Designing a nanobody against an HdeA/HdeB family protein

A helical phenylalanine, flanked by a glutamine, a glutamate and an alanine, is the most distinctive residue of the site considered here. It belongs to the target, an HdeA/HdeB family protein from Rhodobacterales. Nothing below rests on measurement; structures and outcomes alike are computed.

Target sequence: MRVLAMIAVIGMTASGSVAQDVDKCALTETWFNAAVQARLDGDTIGTVRRALRKDMDRTAAEQLAEFVFALPEEALTPEVAKAARTQCEAL

Starting nanobody: QLQLVESGGGLVQAGGSLRLSCTASGSTGPMGWFRQGPGKEREFVAYISATDGWTYYADSVKGRFTISRDNAKNTLYLQMNSLKSEDTAVYYCAATRPGTGDPDVWGKGTRVTVSS

Modelled complex:
């Protein structure tokens, strides 16, 4: 499955609704992994932002995409998404 | 044009704490700290998102350093605890312009020296 298709799972929580039977923090990890992989695949920040916008509000999509694209190259590993999930669970 | 000014560096004994500040002249995207020790290449320390508070740390500083920002003051902070001699470096603030993924705006740095 292509990276952008993984982002599509996001829509249930990005609408601002608590997704009924999905783990929001697990979805956060999925979103970060997809954005990291998209950057590694050479996708543009604009493409990633637009894909995320299908499933979350504009501000959330911009924040996630900007953060991932500003990371140093050595940080483009699954550890970024794990950290985001941990921060989500601590809320 | 966007400018960054760091402050708060100084001399501190091992085990001590310092708080660095970086004031931006305007709005930014993600911001972070990098450092360059004597004879070393500049290395990543920590990054923080513009408003959602997402953070990421280099392994060498996890649990000891905390990055934060106050967007009302356009100010980025780095709280450094349990300082070690290997933390001795010039610390640089870096920022992206809003809507970009390129941390291409840099401060001039503030020096931190950790003595044994």

Numbering is sequential along each chain, not by an antibody scheme. Initially, binder residues P30, S49, W54 and Y56 surround target F67, while binder T51, G99 and T55 hydrogen-bond to target Q63, E66 and Q87, respectively. Every edit is made in the binder, and each variant is compared with the template, the best design so far.

1. G101L+P103W replaces a glycine that grazes target I45, E66, F69 and A70, and a proline resting on target A70. Of the two designs, the template is predicted to be by far the better binder. The variant cannot be placed reliably; crowding is plausible, but neither edit can be singled out.

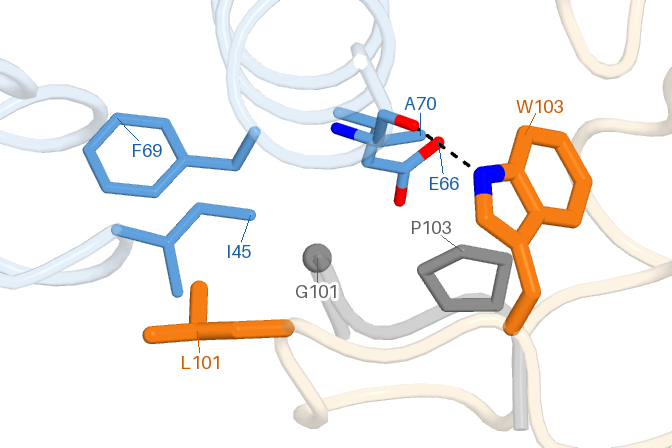
G101L+P103W near target I45, E66, F69 and A70, with old side chains gray, new ones orange and target residues blue. Each close-up shows one of several predicted models, with close polar atoms joined by dashes; the text follows the consensus of the predictions, so the two can differ.

2. A50S alters a residue whose backbone hydrogen-bonds to target Q63. The variant far outperforms the template in predicted binding and takes its place. Serine also bonds to Q63, and its hydroxyl may suit that polar amide, although so modest a change hardly explains the size of the gain.

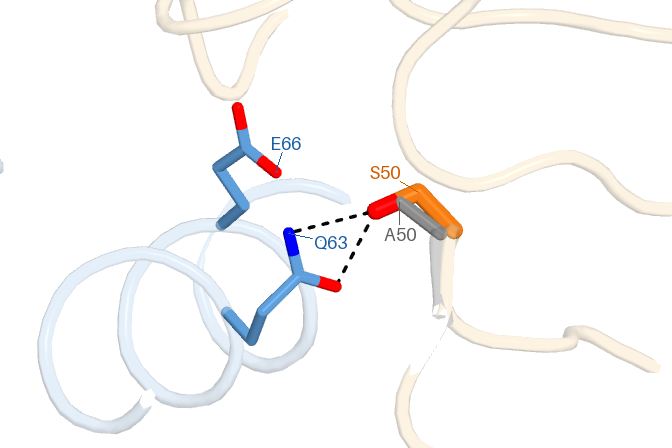
A50S beside target Q63 and E66.

3. D52E lengthens an acidic side chain lying against target Q63. The edit is estimated to diminish binding. Glutamate finds no stable contact here, so the lost packing may be responsible.

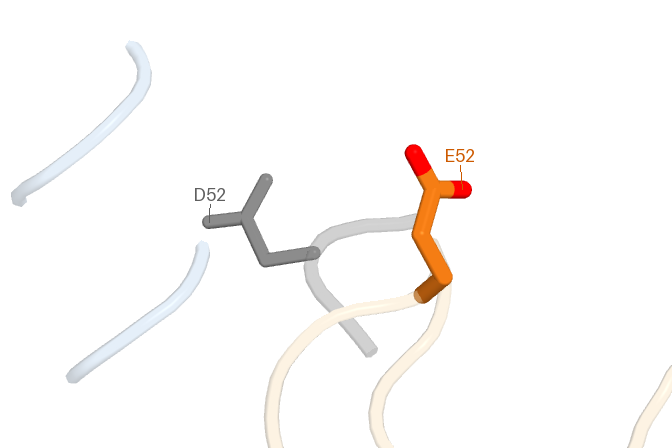
D52E, with the old binder laid onto the new pose.

4. G99Y+G101Y replaces two glycines, the first bonded through its backbone to target R49 and E66, the second skimming target I45, E66, F69 and A70. The predicted better binder, by a wide margin, is the template. Binder Y101 meets target I45 and F69, but Y99 has no lasting partner and binder T51 loses its backbone bond to target Q63. The loop probably cannot house both rings in its original fit.

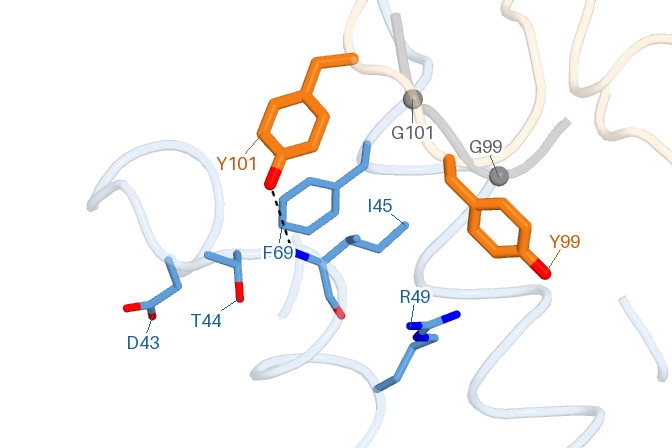
G99Y+G101Y near target I45, R49 and F69, with the old binder laid onto the new pose.

5. G101M changes only the glycine that skims target I45, E66, F69 and A70. This variant falls far short of the template in modelled binding. Methionine reaches target R39 and F69, but the pose shifts, and despite a new salt bridge from binder D102 to R39, backbone bonds to target Q63 and R49 disappear. Bulk here seems to displace the binder.

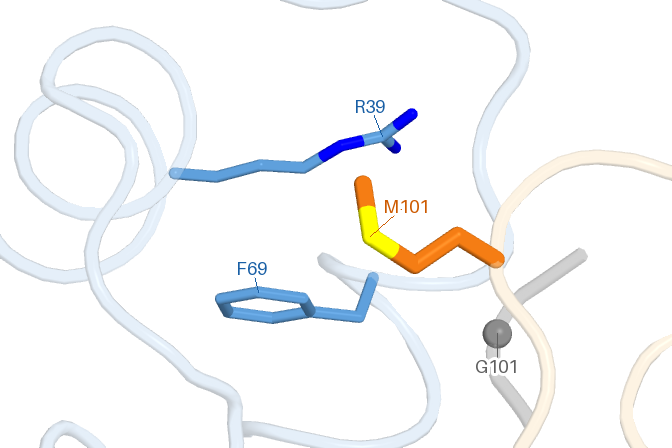
G101M near target R39 and F69, with the old binder laid onto the new pose.

6. P30T+D52E replaces a proline touching target E66 and A70 and the aspartate touching target Q63. The pair is estimated to boost binding, and both edits are carried forward. Binder T30 makes a backbone bond to target E66 and contacts F67 and A70, while binder E52 has no steady partner. Since D52E alone is unfavorable, P30T probably supplies the gain, perhaps by relaxing proline's backbone constraint.

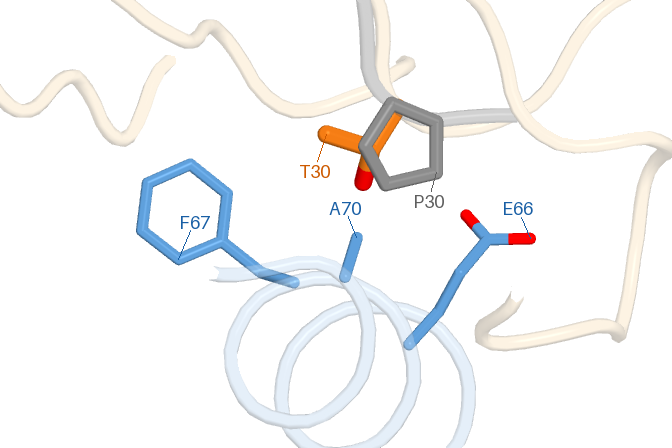
P30T beside target E66, F67 and A70.

7. Y47L removes a tyrosine that lies against target F67, A70 and L71 and hydrogen-bonds to the A70 backbone. Of the two, the variant is the better predicted binder and becomes the template. Leucine keeps the packing without the bond, while binder T30 and Y56 gain contact with target E66 and L71, respectively. A smaller hydrophobic group may let its neighbors settle closer.

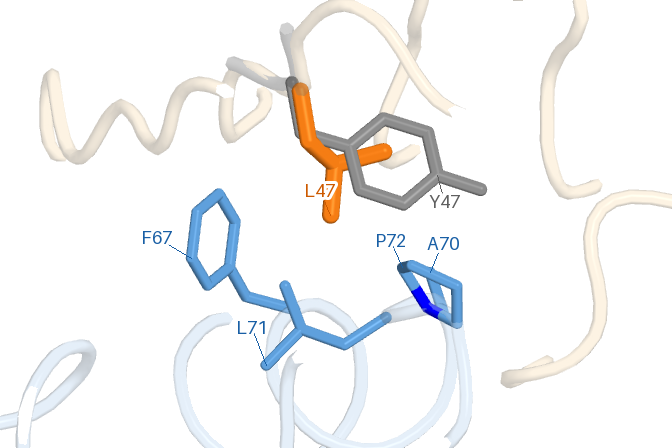
Y47L beside target F67, A70, L71 and P72.

8. P103Q exchanges the proline resting on target A70. The variant matches the template in predicted binding and is not kept. Glutamine touches the same alanine, suggesting that this contact does not require a ring.

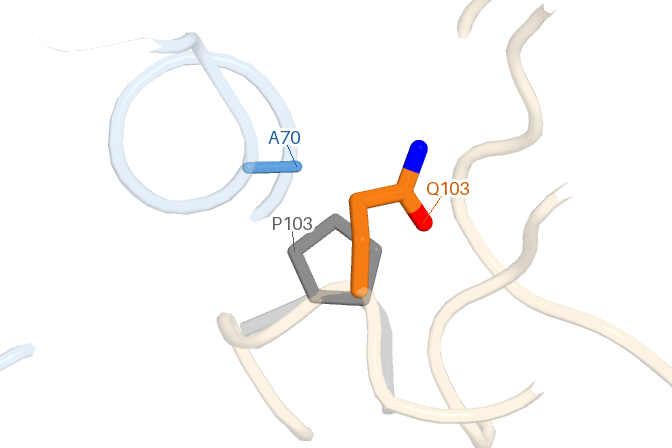
P103Q beside target A70.

9. L47Y+T100S changes the leucine on target F67, A70 and L71, and a threonine brushing target I45 and E66. The pair is computed to weaken binding. Serine remains peripheral; tyrosine regains its bond to target A70 and reaches P72, but the neighboring contacts gained with leucine vanish. This mirrors variant 7 and points to tyrosine as the likely cause.

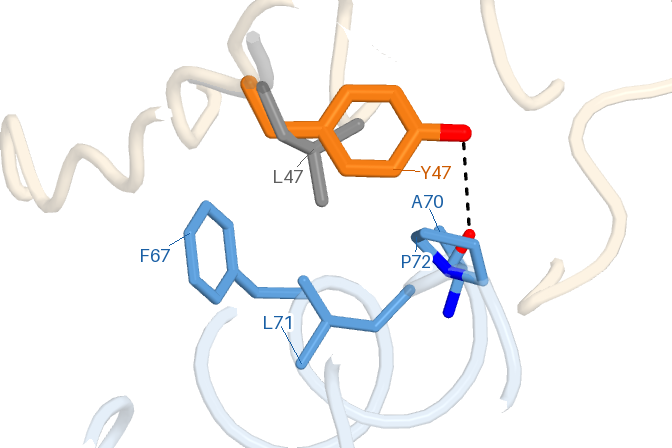
L47Y beside target F67, A70, L71 and P72.

10. R97Y replaces an arginine in marginal contact with target E66. Neither design is predicted to bind better, so the template stays. Tyrosine is equally marginal, and the loss of contacts between binder T96 and target E66 appears to cost little.

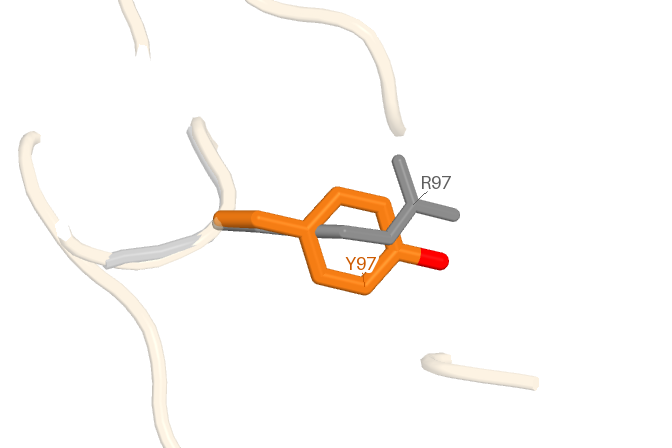
R97Y in close-up.

11. G29A adds a methyl group to a glycine that just reaches target E66. Modelled binding is level with that of the template, which is retained. Alanine also scarcely touches E66, and binder T30 loses its bonds and packing there, suggesting that these are dispensable.

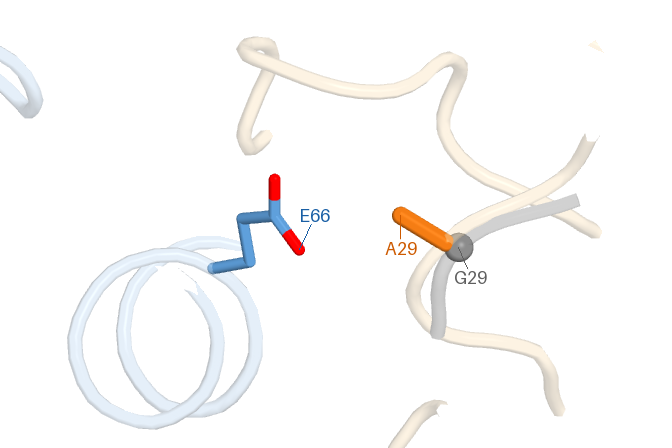
G29A beside target E66.

12. T30I replaces a threonine that hydrogen-bonds to target E66 and sits against E66, F67 and A70. The edit is estimated to leave binding about the same and is not adopted. Isoleucine loses the bonds but preserves the packing, so shape may matter more than the hydroxyl.

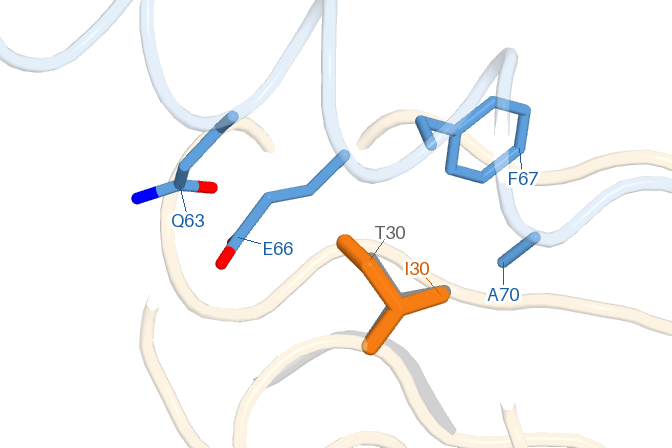
T30I among target Q63, E66, F67 and A70.

13. T51Q alters a residue bonded to target Q63 through both backbone and side chain. The prediction favors neither design, and the template stands. Glutamine retains the backbone bond and leans on Q63, which may offset the lost side-chain bond.

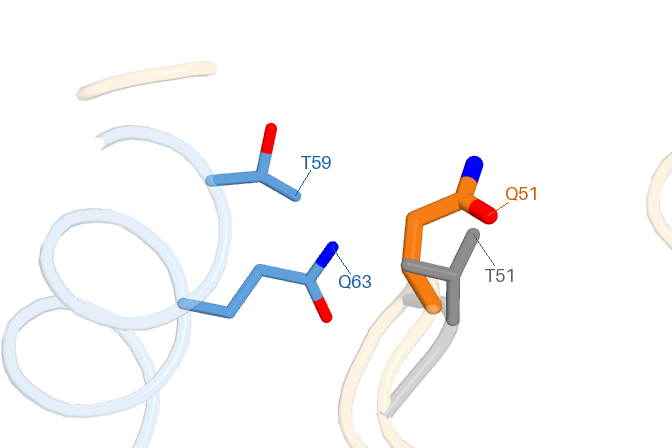
T51Q beside target T59 and Q63.

14. T30V swaps hydroxyl for methyl in the threonine that bonds to target E66 and also touches F67 and A70. The variant equals the template in computed binding and is set aside. Like isoleucine, valine keeps only the packing, which again seems sufficient.

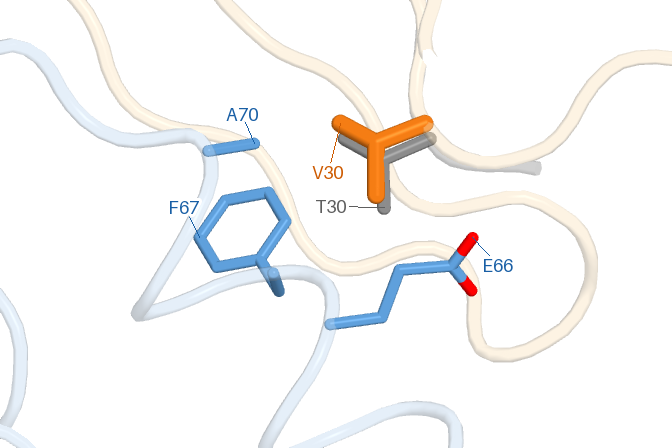
T30V beside target E66, F67 and A70.

15. L47Y+E52G replaces the leucine on target F67, A70 and L71, and a glutamate that now touches target A60 and Q63, with a backbone bond to the latter. Estimated binding drops sharply. Tyrosine sits as in variant 9, glycine holds no stable contact, and binder T51 loses its backbone bond to target Q63. The steeper drop suggests that glycine loosens this loop, though E52G is not tested alone.

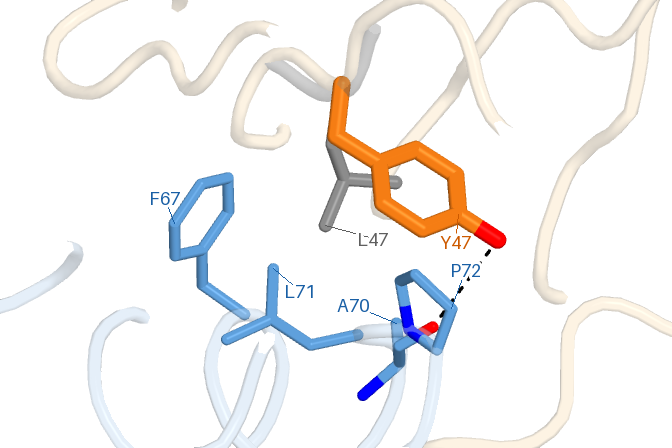
L47Y among target F67, A70, L71 and P72.

16. S49L enlarges a serine lying against target F67. Of the two, the template is expected to bind far better. Leucine touches target Q63 as well as F67, but binder T51 and E52 lose their backbone bonds to Q63, and binder W54 its contact with it. The added bulk probably pries the loop away.

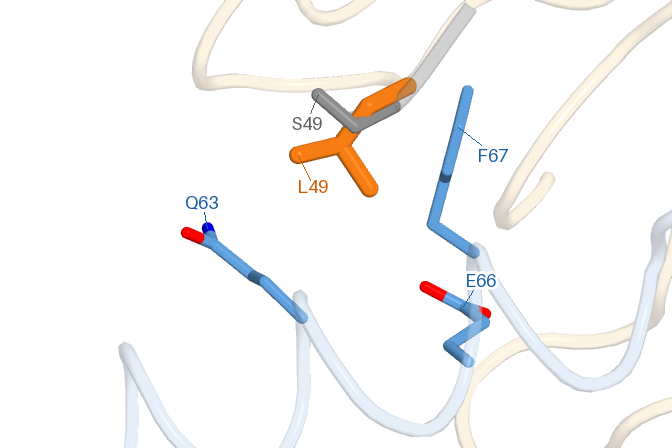
S49L beside target Q63, E66 and F67.

17. D102E extends an aspartate that brushes target F69. The variant performs like the template in predicted binding and is not carried forward. Glutamate only grazes target F69 and A70, consistent with a position on the rim.

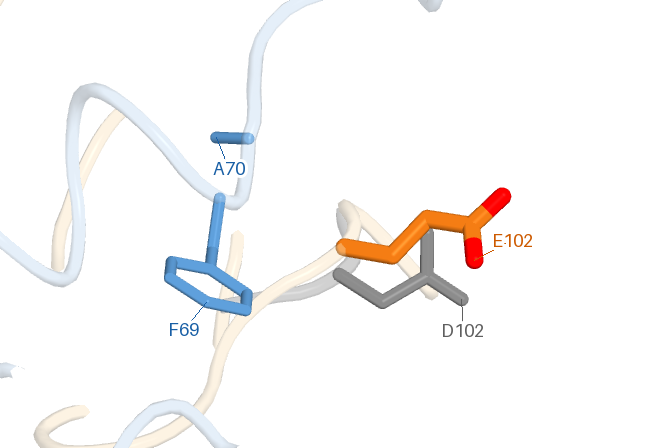
D102E near target F69 and A70.

18. L47I moves the branch point of the side chain on target F67, A70 and L71. Estimated binding is essentially unchanged, and leucine stays. Isoleucine covers the same residues, so either aliphatic shape appears to fit.

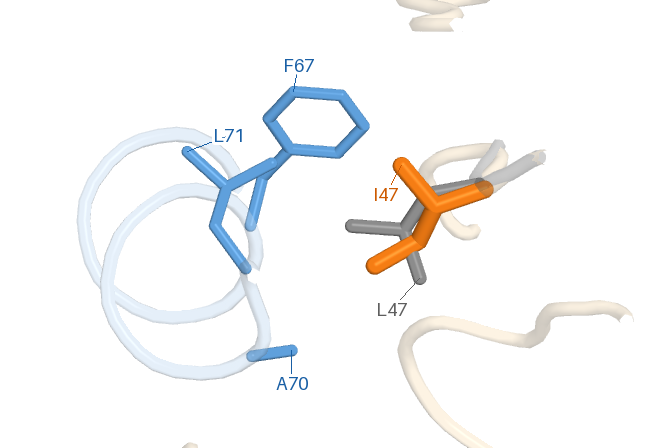
L47I beside target F67, A70 and L71.

19. W54V+G99E replaces a tryptophan spanning target F32, Q63, L64 and F67, and the glycine bonded to target R49 and E66. The template is much the better predicted binder. No reliable pose emerges for the variant. Lost aromatic surface and a new negative charge near target E66 are both plausible causes, and they cannot be separated.

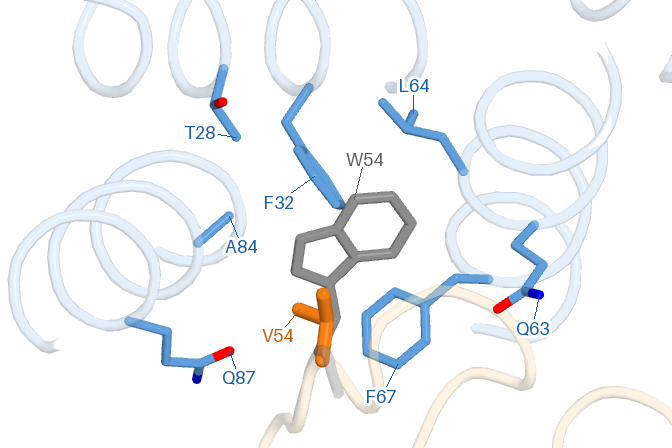
W54V near target F32, Q63, L64 and F67, with the variant laid onto the earlier design's pose.

The best design overall is variant 7, which carries P30T+Y47L+A50S+D52E. Its interface is modelled with confidence, and it is predicted to bind far better than the starting nanobody.

Final sequence: QLQLVESGGGLVQAGGSLRLSCTASGSTGTMGWFRQGPGKEREFVALISSTEGWTYYADSVKGRFTISRDNAKNTLYLQMNSLKSEDTAVYYCAATRPGTGDPDVWGKGTRVTVSS

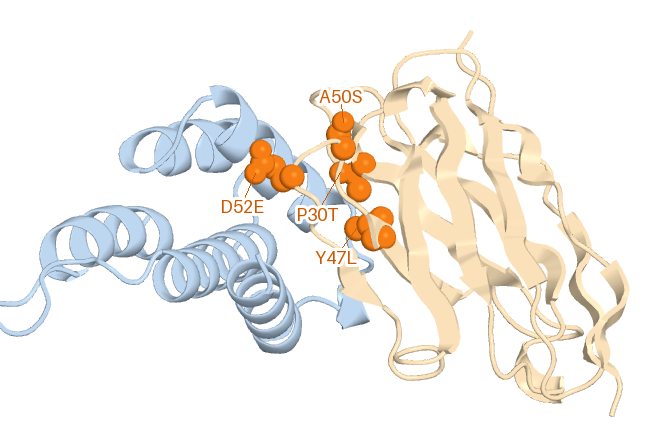
The final complex, with the target pale blue, the binder pale orange and side chains that differ from the start as orange spheres.

The predictions favor a binder that covers the hydrophobic patch of target F67, A70 and L71 while keeping its backbone close to target Q63 and R49. On the binder, this means leucine or isoleucine rather than tyrosine at 47, and a β-branched residue at 30, polar or not. The aromatic binder residues W54 and Y56 complete the cover, although neither is tested alone. Facing target Q63, serine is preferred to alanine at binder position 50, and the backbone bond from position 51 appears more valuable than its side-chain bond.

Binder positions 29, 97, 102 and 103 tolerate the single edits tried without predicted benefit. The predictions disfavor bulk at binder S49 and G101 and, less certainly because the evidence comes from paired edits, replacing G99, shrinking W54 or placing glycine at 52. At this site, a larger side chain seems a poor bargain when its new contacts come at the cost of the backbone bonds to target Q63.